The starting design is a 77-residue minibinder with two helices, two strands and an acidic loop. Its target is endoribonuclease YbeY from Thermodesulfobacteriota.

Starting design: RRRRIRRLIAEIIFFLRLLRRMQGGKVIIYARDSDDDDDDDEDDEVVVENDPEWLEKARKKLIKLMKELLKIIEEDN

Target: MKISISDETGGLDGAYKSRLRKIAGTALKNLGLPSGTELSLSFINDRRMRELNREWRKIDRSTDVLSFPQGGGPDYTLLGDIVISIDTAKRHSGKYGNTLHDEIKKLIVHGILHLLGYDHKKKRDKEMMREKESRLMFSIKEL

A model of the two together, with the target as the first chain:
């Protein structure tokens, strides 16, 4: 797997980036994707996320994750971009009583499933996505 | 300096991927907006269709980013 990480915040050291690459790569492998599959992870602050939301969603607030699929399926070399606000992830981790690391893992898994075309607008699809998320989170729980 | 250059290059590359998506017809965005874990918590899907005015603005934005990168590179030399 080819996992690209961009950190605009400067707060992620190289060892942690390597850990995150292993997490994303393991999740992709467990989903059965080819070893040449590419994924882009971008870590930004709330100000930058708010700018993206204004431009693409026409709302003036931050969110924890945005996912930009590159194409229509898992057979594409580049799945797409997953953009995470570290600031929002920190707030959510404190609110839910989770570590920041656990929160970032959840956002990476959630973003990957969206890039693959899973959605949970319908109750049945929501249950399928939750099941996939749970299995992936279990497979990376020690990472 | 190196960090500024790398960050700007990453921004340009992300923007080029957005341009490629839009030239392919549309950009799809998924977002997670809810703070709650209730059963009605749903992700947001937004589809932005190709728009000639957007493409022209995007071209101007890309040129601006490229000029900023060139300026920083010239300052390092």

The binder's first helix lies across the target's Trp56, Phe68 and Asp81. Its first strand pairs with the target's backbone at Val65 and Ser67, and the loop that follows reaches the target's His110, His114 and His120. Every structure and binding effect described here is a computed prediction, not a measurement.

Each trial edits the best design so far, called the template. Edited residues are always the binder's, and the partners they touch are the target's.

If only gains in predicted binding count, does L18I with R32K qualify? Leu18, in the first helix, rests on Trp56 and Phe68, while Arg32, in the first strand, forms a salt bridge with Asp64 and lies against His110. It doesn't; predicted binding is flat, and the template stays. Ile18 and Lys32 keep those contacts, probably because each preserves the chemistry of the residue it replaces.

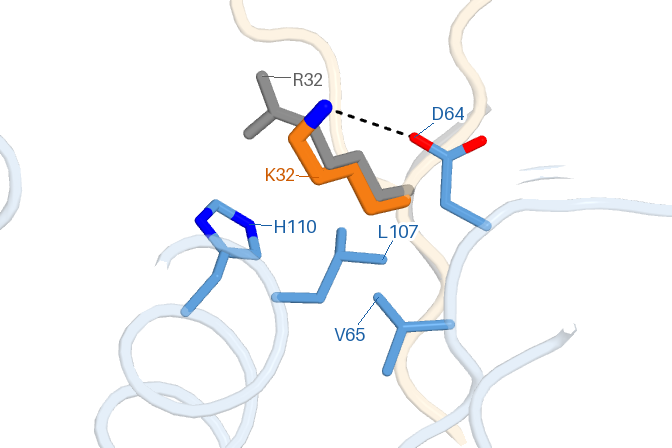
R32K beside the target's Asp64, Val65 and His110, with the old side chain gray, the new one orange and target residues blue. Throughout, dashed lines are the polar contacts of just the one model drawn; the description keeps to bonds found in a majority of the models.

What impact do F15Y and E45K have on binding strength? Phe15, in the first helix, has no steady partner. Glu45, in the second strand, pairs with Lys121 but sits near the like-charged Asp119. Predicted strength increases, and this becomes the template. Tyr15 uses its added hydroxyl to hydrogen-bond to Glu55, while Lys45 only brushes Asp119. The new bond, the relief of charge repulsion, or both may be responsible.

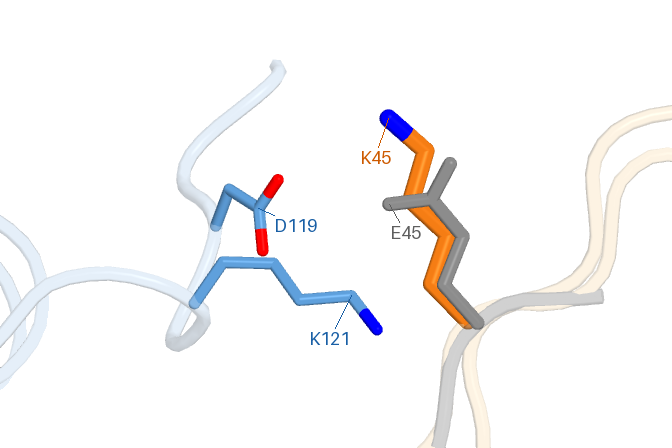
E45K with the target's Asp119 and Lys121.

Is the combination of R21S, S34P and D43Y a downgrade? Arg21, in the first helix, bonds to Gln70, Asp81 and the backbone of Phe68 and Pro69. In the loop, Ser34 hydrogen-bonds to His92, and Asp43 to His110, His114 and His120. Yes, a large predicted downgrade. Ser21 holds only Gln70, Pro34 leans on Thr63 and His92, and Tyr43 lies against His114, Asp119 and His120. Lost hydrogen bonds or a loop stiffened by proline could explain it.

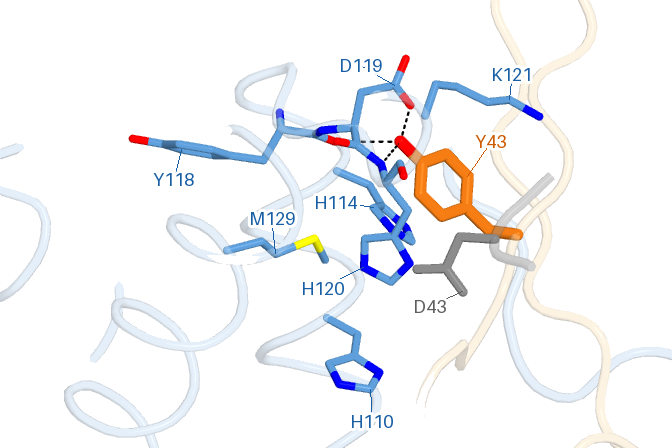
D43Y among the target's His110, His114, Asp119 and His120.

Do R7Y, I29N and K45D help or hurt? Arg7, in the first helix, touches Glu8, and Lys45 grazes Asp119. Ile29, in the first strand, nestles against Trp56, Leu66 and Phe68. They hurt badly in the prediction, which yields no reliable bound structure. Plausibly the polar asparagine suits that greasy patch poorly, and aspartate brings back a negative charge near Asp119.

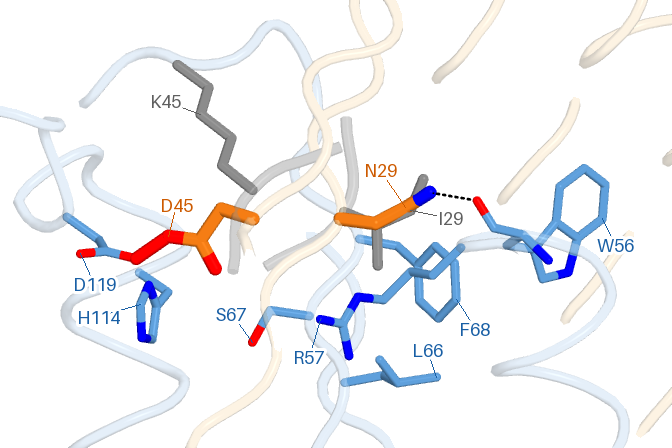
I29N and K45D with the target's Trp56, Leu66, Phe68 and Asp119.

How would R7V and I29V change engagement with the target? Arg7 still meets Glu8, and Ile29 the same hydrophobic patch. Modelled engagement is essentially unchanged, so neither edit is kept. Both valines retain the old partners. Valine is branched and nonpolar like isoleucine, which may be enough at position 29 in this template.

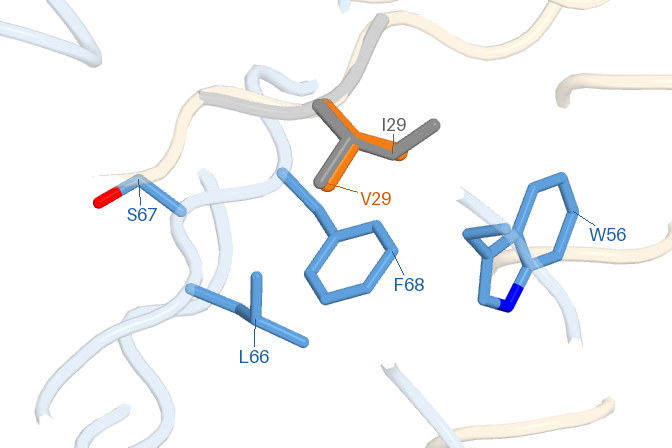
I29V against the target's Trp56, Leu66 and Phe68.

Does the set R7V, E11W and V46T qualify as an improvement? Arg7 touches Glu8, Glu11 in the same helix forms a salt bridge with Arg48, and Val46 in the second strand hardly reaches Trp56 or Arg57. It qualifies; predicted binding goes up, and all three edits enter the template. Val7 stays on Glu8, Trp11 settles on Leu52, and Thr46 hydrogen-bonds to Arg57. Covering a leucine may be worth more than an exposed salt bridge, though the threonine's bond could matter as well.

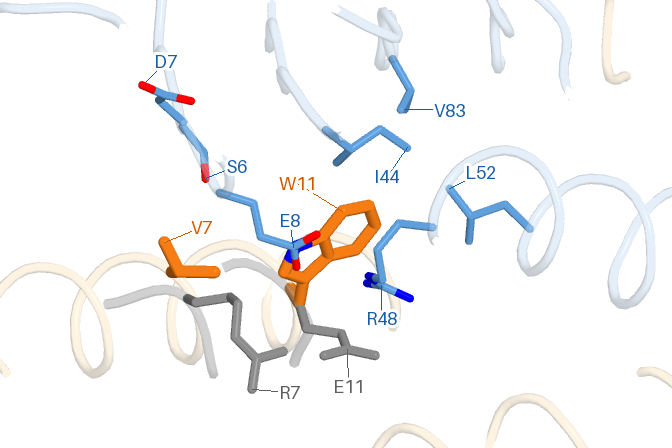
E11W and R7V near the target's Glu8, Ile44, Arg48 and Leu52.

What do F14Q and R21F do to binding strength? Phe14, in the first helix, sits on Phe68 and Asp81, and Arg21 holds its network around Gln70. Predicted strength falls sharply, and no trustworthy pose emerges. Glutamine presumably cannot replace an aromatic ring against Phe68, and phenylalanine offers bulk without any of arginine's side-chain bonds. Either could be the cause.

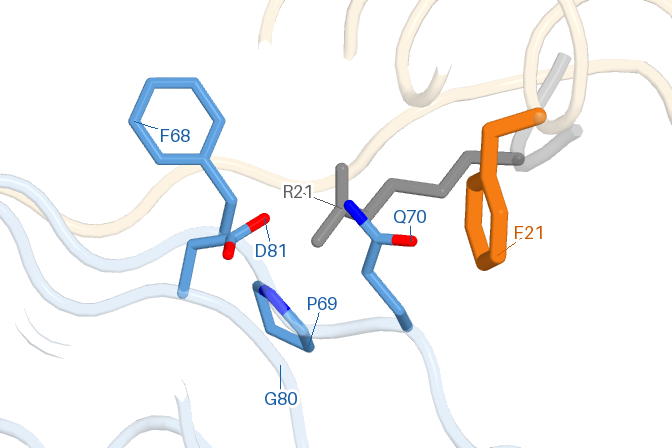
R21F by the target's Phe68, Pro69, Gln70 and Asp81.

Should R17Y, R21E and D43G be considered a downgrade? Arg17, in the first helix, bonds to Ser40, touches Leu78 and, like Arg21, forms a salt bridge with Asp81. Asp43 has no steady partner in this template. Yes, the predicted drop is large. Tyr17 rests on Gln70 and Leu78, Glu21 reaches Gln70 and the Gly71 backbone, and Gly43 skims Arg57. The likely trouble is that Asp81 loses both positive partners and has an acid placed nearby.

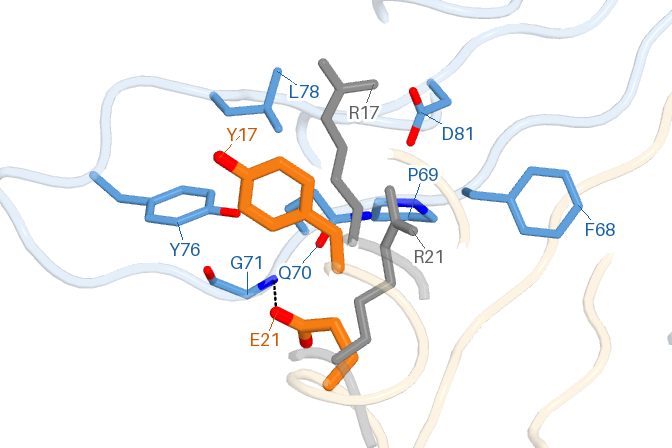
R21E and R17Y with the target's Gln70, Gly71, Leu78 and Asp81.

Does combining R21A, D33T and D43Y help or hurt? Arg21 has its usual network, Asp33 in the loop pairs with Arg61, and Asp43 is free. Neither, by the prediction, and the template stands. Ala21 and Thr33 scarcely touch the target, while Tyr43 hydrogen-bonds to His110 and lies on His114 and His120. Either the tyrosine offsets the losses, or Arg21 matters less than its many bonds suggest.

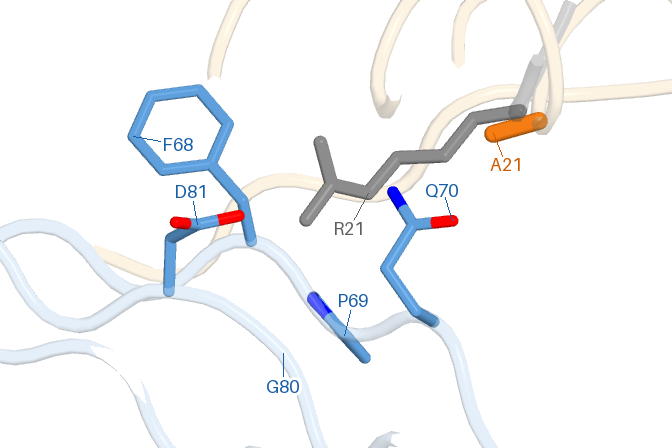
R21A beside the target's Phe68, Gln70 and Asp81.

How would Y15F, R17F and L18F alter engagement? Tyr15 now hydrogen-bonds to Trp56, Arg17 meets Ser40, Leu78 and Asp81, and Leu18 spans Trp56 and Phe68. They greatly weaken modelled engagement. Phe15 and Phe18 touch only Trp56, and Phe17 only Leu78. This helix face seems to need its polar bonds, and a ring at position 18 may fit worse than leucine.

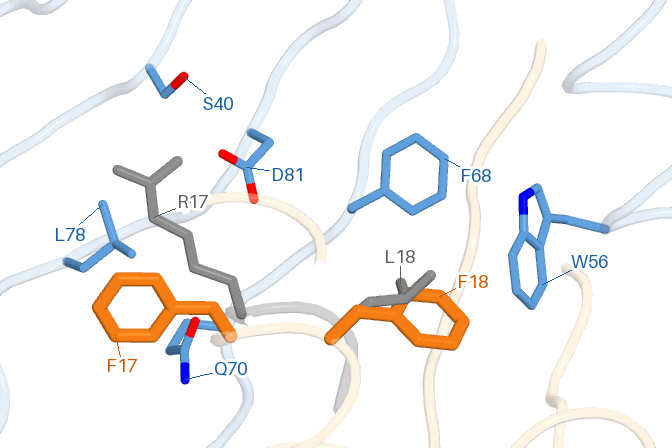
R17F and L18F with the target's Ser40, Trp56, Phe68, Leu78 and Asp81.

Do R21A, I29V and R32Y make the cut as a gain? Arg21 grips the Gln70 region, Ile29 touches Trp56, Arg57 and Phe68, and Arg32 now pairs with both Asp64 and Glu103. They don't; predicted binding stays level. Ala21 gives up its network and Val29 trades Arg57 for Leu66. Tyr32 loses the salt bridges but keeps the backbone pairing and lies against Asp64, Leu107 and His110. Gains and losses may be cancelling.

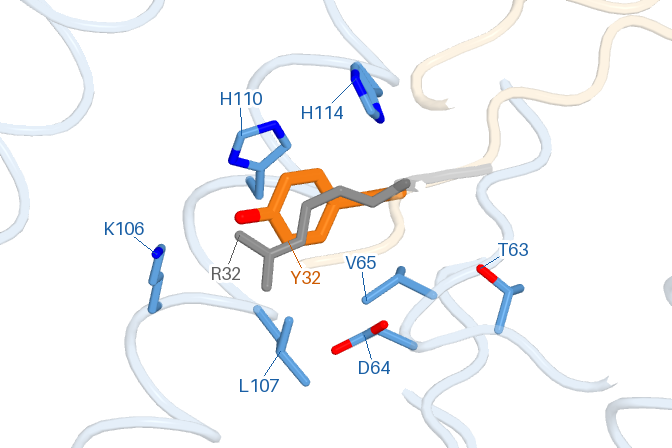
R32Y among the target's Asp64, Val65, Leu107 and His110.

What is the effect of R17Q, L18T and I29E on binding strength? Arg17 pairs with Asp81, while Leu18 and Ile29 both cover Trp56 and Phe68. Predicted strength decreases steeply, with no dependable placement of the binder. Putting a hydroxyl and a charge against those aromatic rings is probably costly, and glutamine cannot supply the salt bridge.

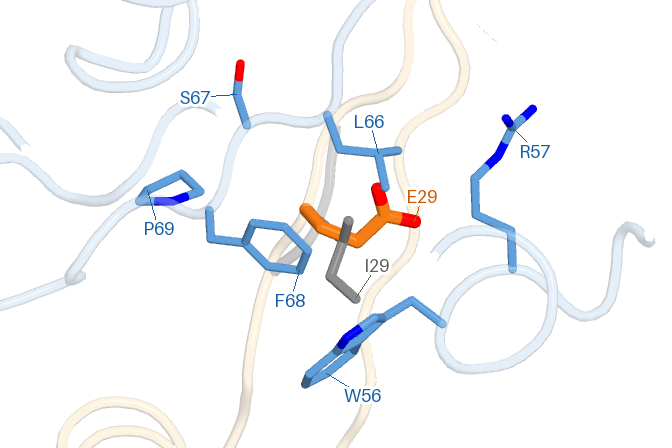
I29E facing the target's Trp56, Leu66 and Phe68.

Is R21S with P52E a step down from the template? Arg21 bonds to Gln70, Asp81 and the nearby backbone, whereas Pro52, in the second helix, has no steady partner. No, the prediction shows essentially a lateral move. Ser21 keeps a bond to Gln70, and Glu52 stays clear of the target. Arg21 again looks dispensable, which shifts suspicion for the third trial's drop toward S34P, although that template was different.

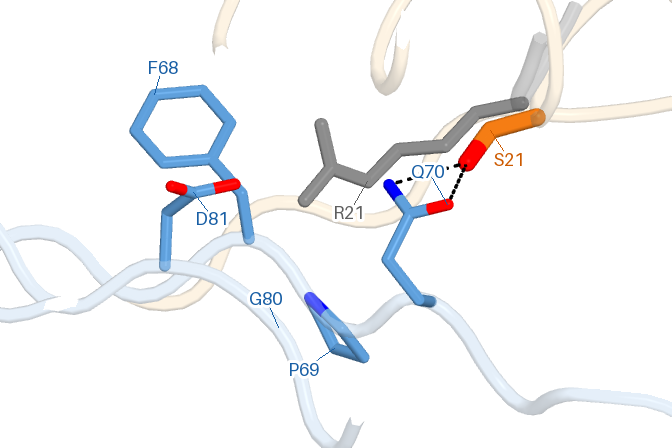
R21S next to the target's Pro69, Gln70 and Asp81.

Do R32F and K61P help or hurt? Arg32 pairs with Asp64 and Glu103. Lys61, in the second helix, forms a salt bridge with Glu55 and leans on Trp56. They hurt predicted binding. Phe32 takes up the contacts that tyrosine made earlier, but Pro61 loses both partners. Proline also tends to disrupt helices, making it the likelier culprit.

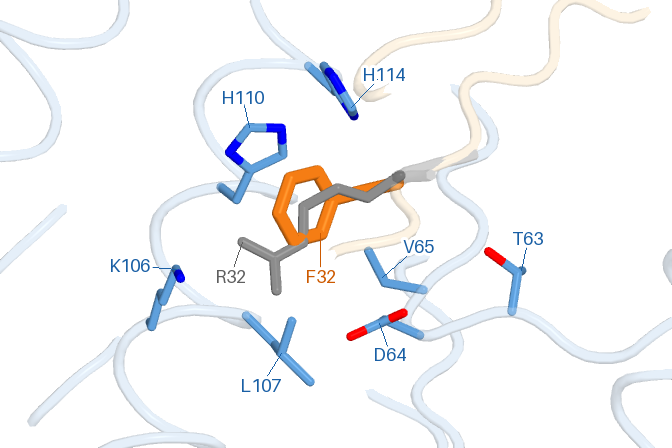
R32F with the target's Asp64, Val65, Leu107 and His110.

How would E42S, V48A and K61A affect engagement? Glu42, in the loop, touches His120, Val48 in the second strand brushes Trp56, and Lys61 meets Glu55 and Trp56. They weaken modelled engagement. Ser42 only grazes Lys121, and neither alanine holds a contact. Both trials that remove Lys61 fare worse, suggesting that its side chain contributes, though neither tests it alone.

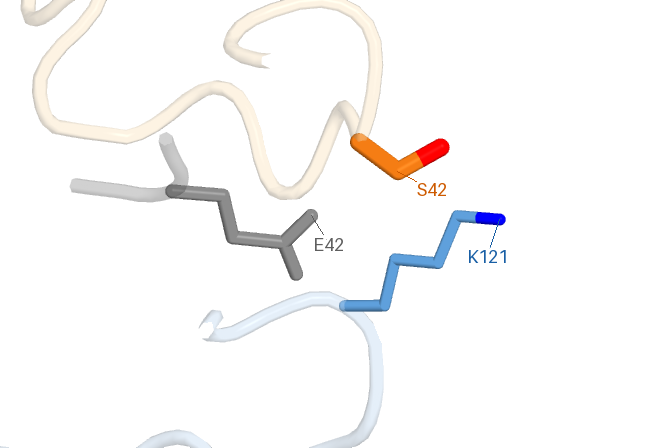
E42S near the target's Lys121, with the old binder laid onto the new pose.

Does R2S with R32Y count as an improvement? Arg2, at the start of the first helix, has no steady partner, and Arg32 has its two salt bridges. It does; predicted binding rises, and this is the new template. Ser2 makes no contact either. Tyr32 lies against Asp64, Leu107 and His110, and the binder's Ser34 gains hydrogen bonds to Asp64. A ring filling this partly nonpolar site is the likelier source of the gain, though R2S could act indirectly.

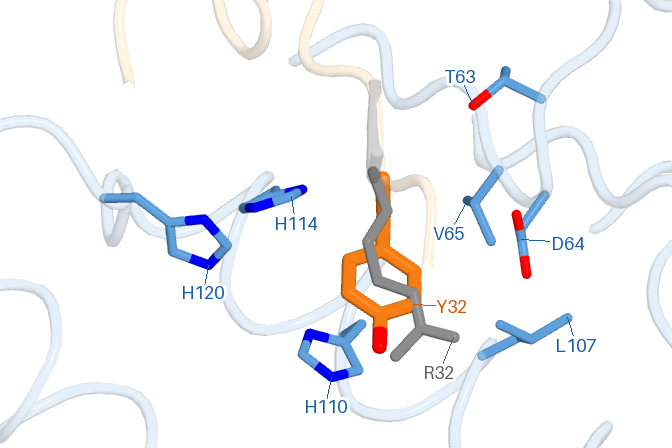
R32Y beside the target's Thr63, Asp64, Leu107 and His110.

What impact do R21A, D36G and E68M have on binding strength? Arg21 retains its network, while Asp36 in the loop and Glu68 in the second helix have no steady partners. Predicted strength is about the same, and the edits are dropped. Ala21 just skims Gln70, and Gly36 and Met68 remain off the target. A small residue at position 21 seems tolerable once more, perhaps because Arg17 still pairs with Asp81.

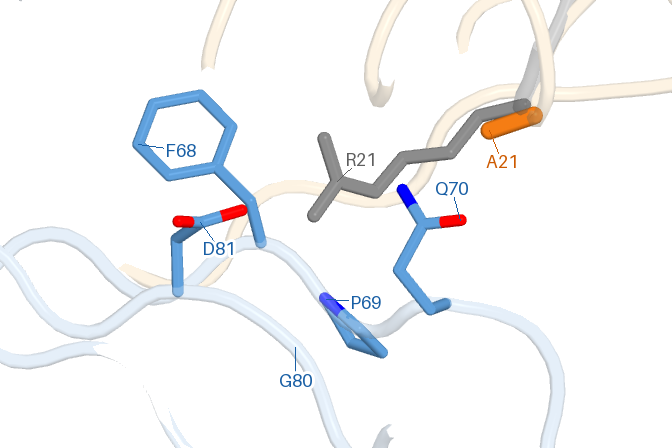
R21A with the target's Phe68, Pro69, Gln70 and Asp81.

Are I29V and K64E a downgrade? Ile29 covers Trp56, Arg57 and Phe68, and Lys64, in the second helix, has no steady contact. Yes, a predicted downgrade. Val29 keeps those partners and adds Leu66, and Glu64 makes no contact, but the binder's Tyr15 shifts from Trp56 to Glu55. The contacts at the edited positions do not explain the loss.

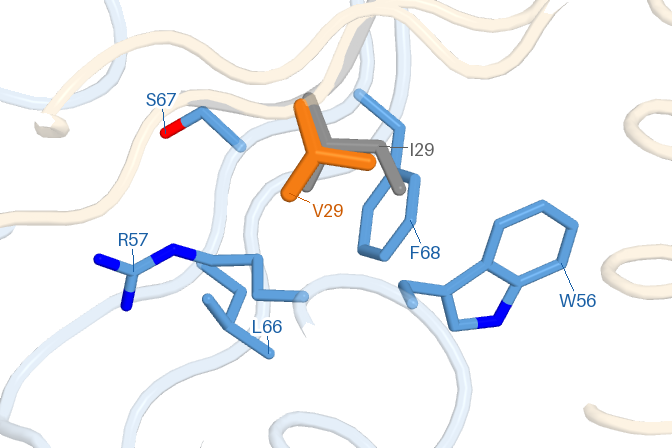
I29V among the target's Trp56, Arg57, Leu66 and Phe68.

Does I29V paired with D36G help or hurt? Ile29 has the same three partners, and Asp36 has none. The pair hurts predicted binding, so the template stays. Val29 exchanges Arg57 for Leu66, Gly36 touches nothing, and the binder's Tyr15 again leaves Trp56. Since D36G appeared in a neutral trial, valine is the common suspect. Its slightly smaller size may matter in this template, even though an earlier one tolerated it.

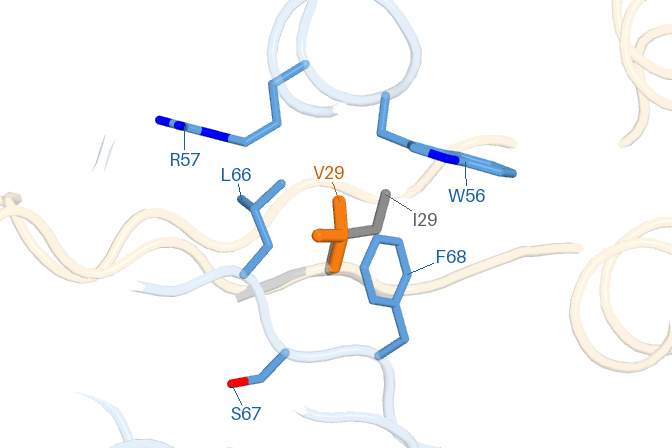
I29V with the target's Trp56, Arg57 and Phe68.

The best design overall comes from the sixteenth trial and carries R2S, R7V, E11W, F15Y, R32Y, E45K and V46T. It is predicted to bind far better than the starting design, with a confidently modelled interface.

Final design: RSRRIRVLIAWIIFYLRLLRRMQGGKVIIYAYDSDDDDDDDEDDKTVVENDPEWLEKARKKLIKLMKELLKIIEEDN

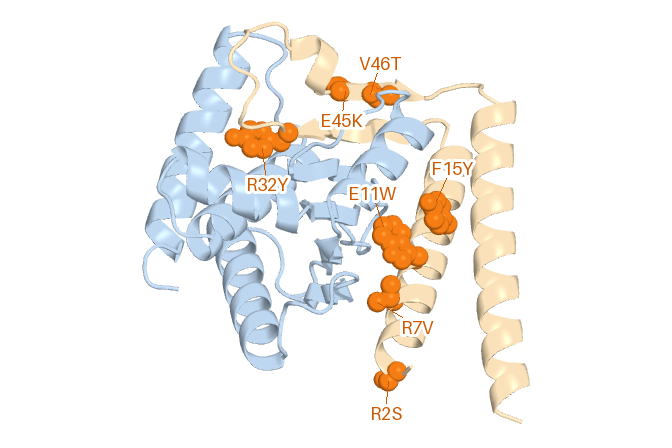
The whole final complex, with the target pale blue, the binder pale orange and side chains that differ from the start as orange spheres.

For this target, the predictions favor a hydrophobic center that covers its Trp56 and Phe68, using the binder's Phe14, Leu18 and Ile29. Beside that center they favor Trp11 on the target's Ile44 and Leu52, and Tyr15 as a ring that can also hydrogen-bond. The binder's first strand should keep its backbone pairing through positions 30 and 32, with a tyrosine at 32 against the target's Leu107 and His110.

Around the edge, the favored binder residues are Arg17 for the target's Asp81, Ser34 for Asp64 and His92, Thr46 for Arg57, and Lys61 by Glu55 and Trp56. Binder position 21 accepts alanine or serine despite arginine's many bonds, though phenylalanine and glutamate appear there only in much poorer designs.

The predictions argue against polar residues at binder positions 14, 18 and 29, loss of the positive charge at 17, an acid at 45 near the target's Asp119, and proline at 34 or 61. Because the edits came in groups, each of these preferences is an inference about a position rather than an isolated effect.